User: The target is the nitrogen fixation protein NifX from Nostocales.

Target sequence: MKVAFTTSDGTHIDTHFGVAKEIDVYEVTKDGFNFVETLTFEGDLEEATHEDKITPKMEAILDCKIVYVKAIGKPVGNKLIKQGITLVRAQEYDKIPDILHVLVQSLNGDAPPLLRKALSEENKELVYAYDEE

Starting nanobody, numbered sequentially: EVQLVESGGGLVQPGGSLRLSCAASDYTVSLDQMGWYRQAPGKGREFVAAIFRSGITNYADSVKGRFTISRDNSKNTVYLQMNSLRAEDTAVYYCAAVSWAGGPTLYWGQGTQVTVSS

Backbone model:
């Protein structure tokens, strides 16, 4: 599963989603985690329209299952949740490596309902291929 | 908020034993996963052991056969029995817990020192 973090230093979840210039993406499996990419965005332009700058940011993370933010506006947060994203407000002392290590262990235990749903969606893609015929 | 309080650390000779405890202070939040992590000086935090609500347990290879994790569901307390301790087990041991109520929220204790020395 993919997990995203709003971060400016690669370690702390330190930025509000709406103004985040960077989002780090990781792949998490039962065997460990791997860095995928840093998504970059224009975060310091004058705010003529928030939704125009937010829509590309939201679209860039639609394949992520869990998104960690320091903060997020309620309208944008609701849109992400409606897309099936688990949105988490980070604790002050959270570090990205610590979260990733704990999530790897979660996959090795009682797969939480949200992670079981993500695994089902992979099987759904296979089923869609057959059913559309 | 959930507060995790570790106890049971100390100074012990090689080959000795210690039992760590970690009690959660907030019982209104379901703790779906509990575990132990450790950090030696100059190193990153590493996984030691985890226990889940189902009773599934996982251990780091370096502690298998020497350490046993257990959980008292009635007290929201997790234990780590550490036997055959070695100098390389010297670290600060942190209790960790995860609640999936509203998303994966991670909680940490402040840590308890374990020192294995002659």
């Amino acid at each position: 599963m993919k997990v995203a973090f709003t971060t400016s230093d690669g370690t702390h979840i330190d930025t509000h989603f709406g103004v985040a210039k960077e989002i780090d993406v990781y792949e998490v499996t039962k065997d460990g985690f791997n860095f995928v990419e840093t998504l970059t965005f224009e975060g310091d332009l004058e705010e003529a329209t928030h939704e125009d700058k937010i829509t590309p940011k939201m679209e860039a993370i639609l394949d992520c299952k869990i998104v960690y933010v320091k903060a997020i506006g309620k309208p944008v947060g609701n849109k992400l949740i409606k897309q099936g994203i688990t949105l988490v407000r980070a604790q002050e002392y959270d570090k990205i490596p610590d979260i990733l290590h704990v999530l790897v262990q979660s996959l090795n235990g009682d797969a939480p309902p949200l992670l079981r749903k993500a695994l089902s969606e992979e099987n759904k893609e296979l089923v869609y291929a057959y059913d559309e015929e | 908020e959930v507060q995790l309080v570790e106890s049971g650390g100390g100074l012990v000779q090689p080959g000795g034993s210690l039992r760590l405890s970690c009690a959660a202070s907030d019982y209104t939040v379901s703790l779906d996963q509990m575990g132990w992590y450790r950090q030696a000086p100059g190193k990153g935090r590493e996984f030691v052991a985890a226990i889940f609500r189902s009773g599934i347990t996982n251990y780091a290879d370096s502690v298998k056969g020497r350490f046993t994790i257990s959980r008292d569901n009635s007290k929201n307390t997790v234990y780590l029995q550490m036997n055959s301790l070695r100098a390389e087990d010297t670290a600060v041991y942190y209790c960790a817990a995860v609640s999936w109520a509203g998303g994966p929220t991670l909680y940490w204790g402040q840590g308890t020192q374990v020192t294995v020395s002659s």

Structures and effects on binding here all come from computation, not experiment. What does F52P do to the nanobody?

Expert: It makes binding less likely, by the model. In CDR2, F52 lies against target Q105, S106 and G109, whereas proline rests only on D110. Binder I56 and N58 also lose their contacts with target G109 and N108. The broad aromatic ring probably helps seat the whole loop.

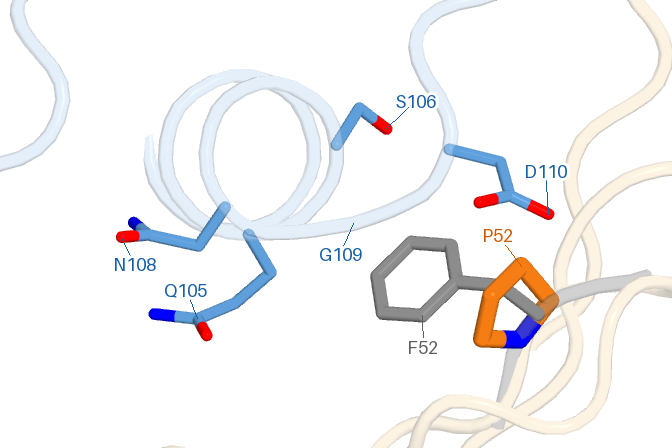
F52P near target Q105, S106, G109 and D110, with the old side chain gray, the new one orange and the target blue. Here and below, any dashes link polar atoms that lie close in one sampled model; the text follows the consensus of the predictions, so the two can differ.

User: What about S54H/N58S?

Expert: This CDR2 pair is predicted to be far less likely to bind. S54 hydrogen-bonds to target D110, which histidine only grazes. Position 58 trades a hydrogen bond to the target's N108 backbone for one to Q105, and the nanobody shifts. Either mutation could be responsible.

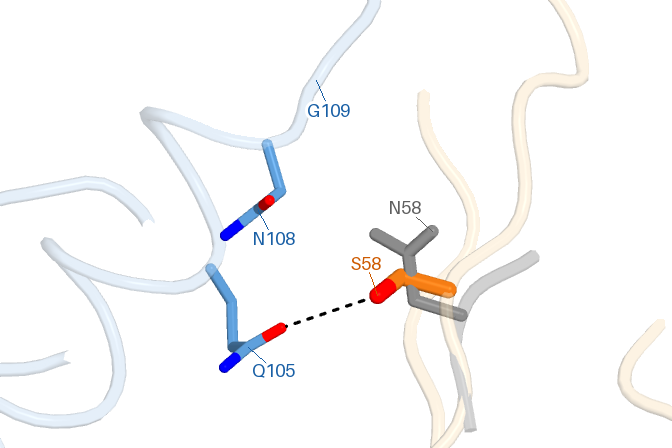
N58S near target Q105, N108 and G109.

User: And L106I?

Expert: The model finds it more likely to bind, so it becomes the template. Both side chains at this CDR3 position sit against I99 and V102 on a target helix. With the partners unchanged, isoleucine's branching may simply fit that hydrophobic surface better.

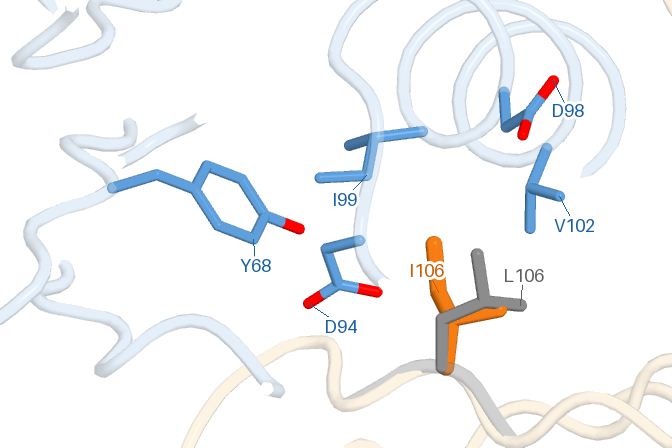
L106I with target residues including I99 and V102.

User: How does N58G/I106F fare?

Expert: Binding becomes far less likely, and the model cannot place the nanobody reliably. Glycine removes the side chain that bonds to the target's N108 backbone, while phenylalanine may crowd target I99 and V102. Their effects cannot be separated.

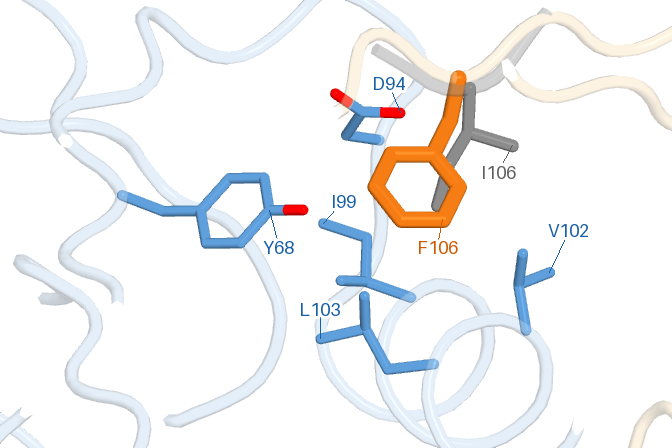
I106F overlaid on the template's pose, near target Y68, I99, V102 and L103.

User: What happens with R53S?

Expert: The candidate is far less likely to bind, by the model, and has no dependable docked position. In CDR2, R53 only brushes target D110. Losing a positive charge near that acid could matter, but so faint a contact does not explain the drop.

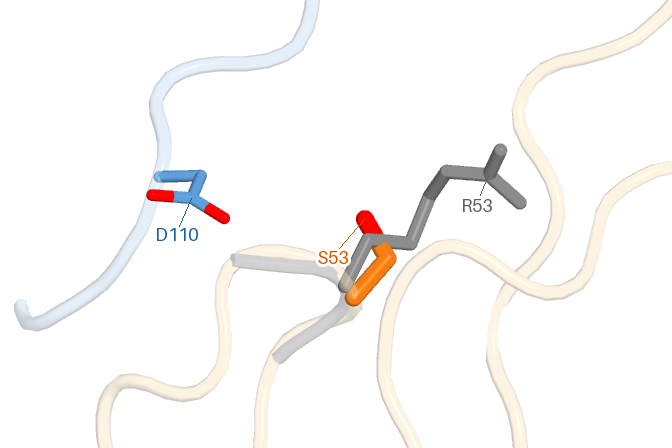
R53S overlaid on the template's pose, near target D110.

User: What about F52R/W100I?

Expert: Its predicted chance of binding falls sharply, and its placement is uncertain. Two aromatic rings go at once: F52, and CDR3's W100, which covers target I66, P112, L114 and L115. Isoleucine is hydrophobic but may be too small to span that patch, though F52R could also cause the loss.

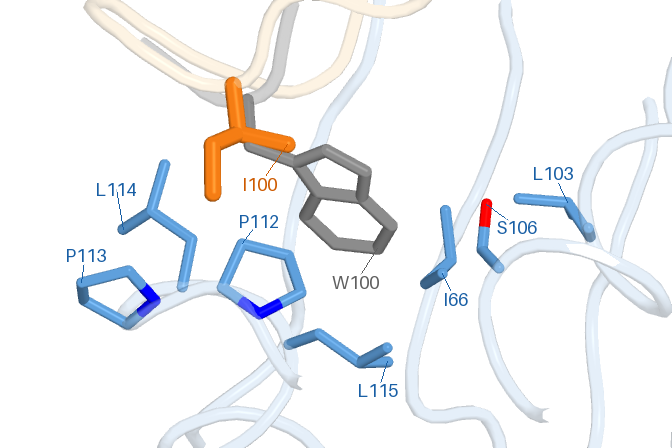
W100I overlaid on the template's pose, near target I66, P112, L114 and L115.

User: And A50Y/W100S?

Expert: The model rates it far less likely to bind and settles on no clear complex. Small, polar serine would leave W100's hydrophobic patch uncovered. CDR2's A50 has no consistent target contact, but a bulky tyrosine there could disturb its neighbors, so the cause remains open.

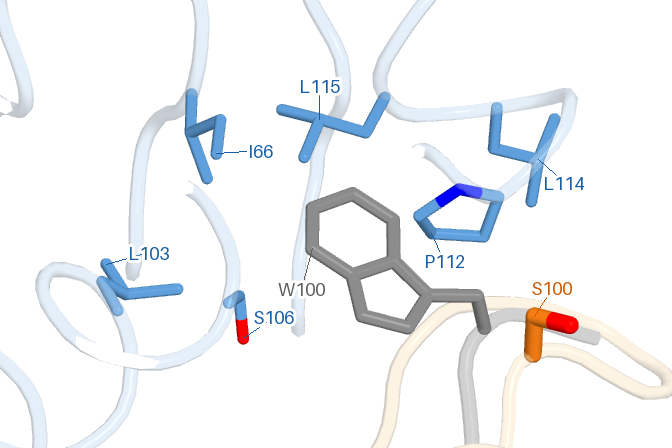
W100S overlaid on the template's pose, near target I66, P112, L114 and L115.

User: What does S54H/G102E do?

Expert: It is about as likely to bind as the template, by the model, and is not kept. Histidine again gives up the hydrogen bonds to target D110, and binder F52 leaves target S106. CDR3 position 102 only skims target L87 as either residue. Serine's bonds thus look dispensable, which casts suspicion on N58S in the earlier pair, although the backgrounds differ.

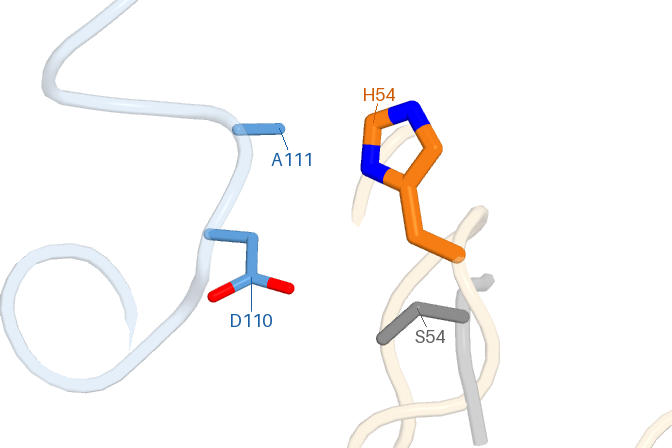
S54H near target D110 and A111.

User: How about P104S?

Expert: Predicted binding is far less likely, with no trustworthy arrangement of the two proteins. In CDR3, P104 nestles against target I66, V88 and L103, and its backbone hydrogen-bonds to Y68. Serine lacks the nonpolar ring and probably loosens the loop that presents this bond.

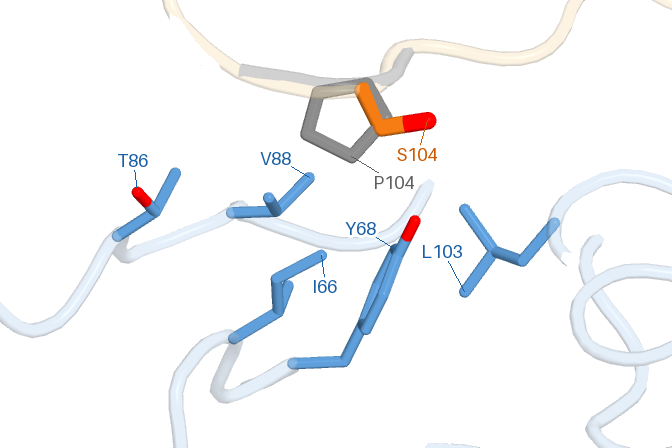
P104S overlaid on the template's pose, near target I66, Y68, V88 and L103.

User: And I106A?

Expert: This candidate is far less likely to bind, according to the model, which cannot dock it convincingly. Alanine's methyl group is probably too short to replace isoleucine against target I99 and V102.

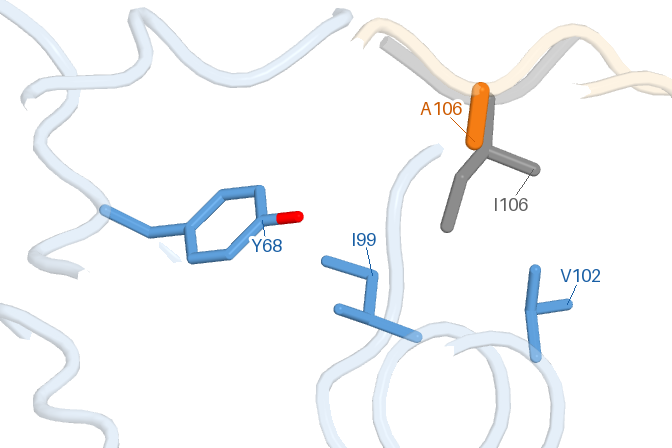
I106A overlaid on the template's pose, near target Y68, I99 and V102.

User: What comes of F52L/I106F?

Expert: The computed likelihood of binding drops steeply, leaving the complex undefined. Leucine lacks the flat face that F52 lays on target Q105, S106 and G109, and phenylalanine may overfill the space beside target I99 and V102. Both I106F candidates fare badly, but each carries another mutation.

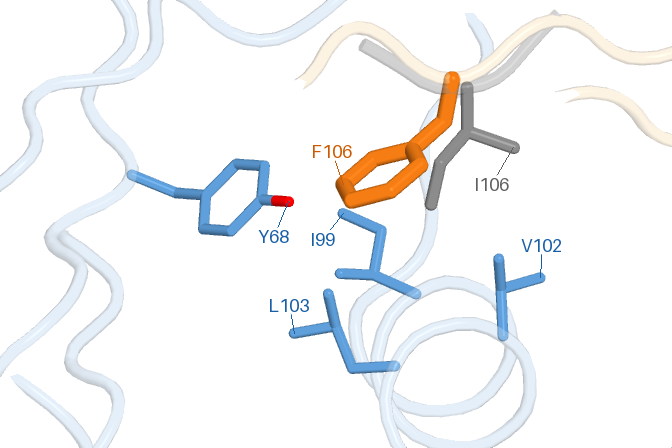
I106F overlaid on the template's pose, near target Y68, I99, V102 and L103.

User: What about F52N?

Expert: By the model, it is far less likely to bind. Asparagine makes only glancing contact with target N108, G109 and D110 in place of the ring's packing. Q33 in the binder's CDR1 also loses its hydrogen bonds to target S106 and the V102 backbone. As with proline, the losses spread, suggesting that F52 supports neighboring contacts.

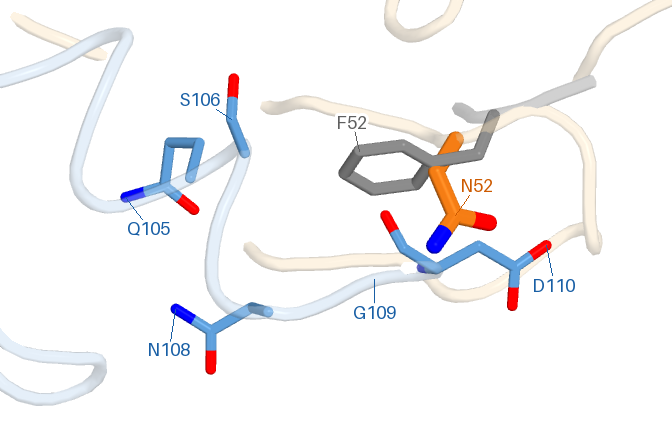
F52N near target Q105, S106, N108, G109 and D110.

User: And S54Q/I56K?

Expert: The pair is more likely to bind, by the model, and joins L106I in the template. Q54 meets target D110 only lightly, without serine's hydrogen bonds. In the same loop, K56 keeps isoleucine's contact with target G109 and adds a hydrogen bond to the N108 backbone, while binder N58 switches from that backbone to target Q105. Lysine's long chain and terminal amine plausibly suit this exposed backbone, but neither mutation is tested alone.

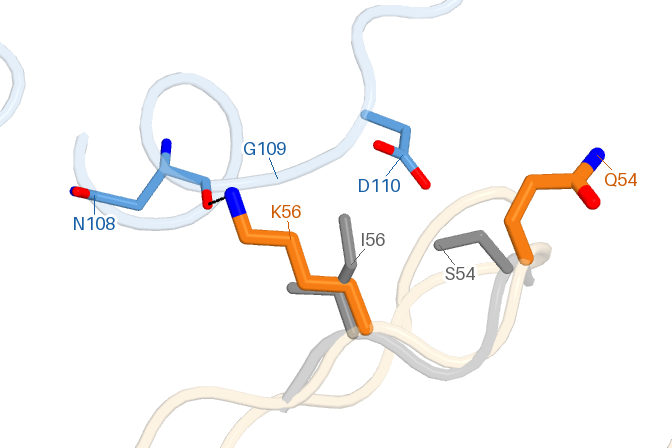
S54Q/I56K near target N108, G109 and D110.

User: How does T105S/Y107N do?

Expert: The model considers it less likely to bind. In CDR3, T105 leans on target Q91, and Y107 just reaches target Q91 and Y93. Neither smaller replacement keeps a stable contact. Binder K56 gains contact with target D110, apparently too little to compensate.

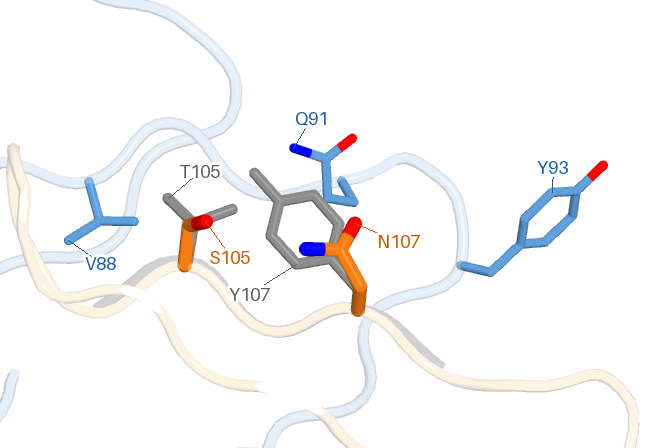
T105S/Y107N near target V88, Q91 and Y93.

User: What about L31I/R53S?

Expert: This candidate is predicted to be more likely to bind, and both mutations enter the template. CDR1 position 31 has no persistent target contact before or after. R53 has none in this background, S53 just grazes target D110, and binder W108 loses contact with target D98. These contacts do not explain the gain. R53S alone was strongly unfavorable earlier, so its effect may depend on L31I or on S54Q/I56K.

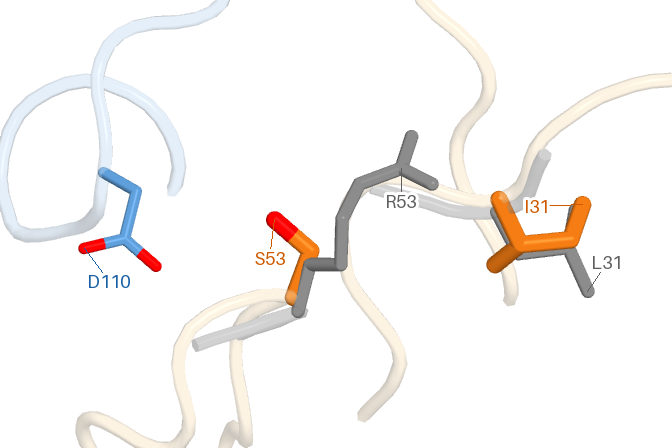
L31I/R53S, with target D110.

User: And Q54Y/P104S?

Expert: Binding is far less likely, by the model, and no reliable complex emerges. In the current template, Q54 rests on target D110 and makes a backbone hydrogen bond to it, which tyrosine might disturb. P104S again removes the ring beside target I66, V88 and L103. Its large effect alone could account for this result, leaving Q54Y unresolved.

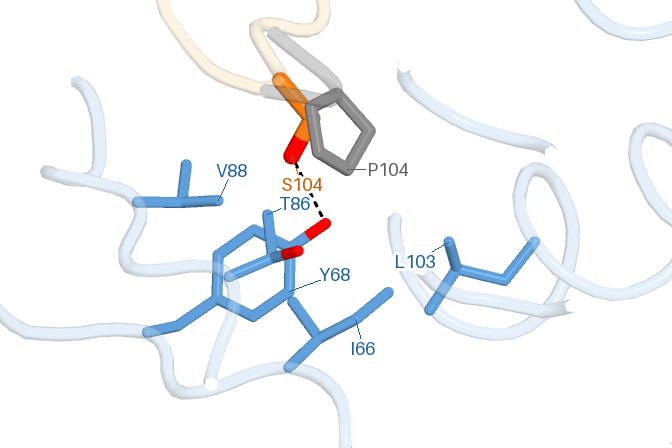
P104S overlaid on the template's pose, near target I66, Y68, V88 and L103.

User: Which design comes out best overall?

Expert: The one carrying L31I/R53S/S54Q/I56K/L106I. It is far more likely to bind than the start, by the model, and its interface is predicted with confidence.

Final sequence: EVQLVESGGGLVQPGGSLRLSCAASDYTVSIDQMGWYRQAPGKGREFVAAIFSQGKTNYADSVKGRFTISRDNSKNTVYLQMNSLRAEDTAVYYCAAVSWAGGPTIYWGQGTQVTVSS

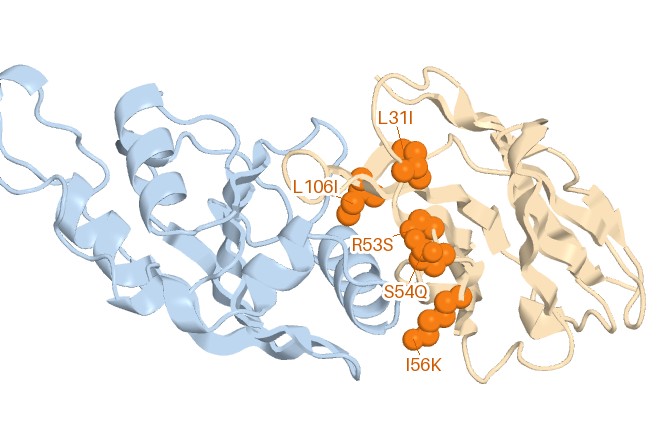
The whole final complex, with the target pale blue, the binder pale orange and side chains that differ from the start as orange spheres.

User: What does this target want from a binder?

Expert: The predictions favor hydrophobic CDR3 side chains of the right shape. Binder position 106 does best with isoleucine against target I99 and V102, and position 104 with proline against I66, V88 and L103. W100 covers the patch around target P112, L114 and L115, though it is only replaced in paired mutations.

In CDR2, they favor phenylalanine at 52, over target Q105 and G109, surrounded by hydrogen-bonding residues. Binder Q54, K56 and N58 engage target D110, N108 and Q105, respectively. Binder Q33 adds a hydrogen bond to target S106, and framework R45 forms a salt bridge with target D98, though neither is mutated.

The predictions argue against replacing F52 or P104, shrinking I106, or trimming T105 and Y107 together. Phenylalanine at 106 and small residues at 58 or 100 are suspect on paired evidence only, and serine at 53 is favored only alongside the other retained mutations.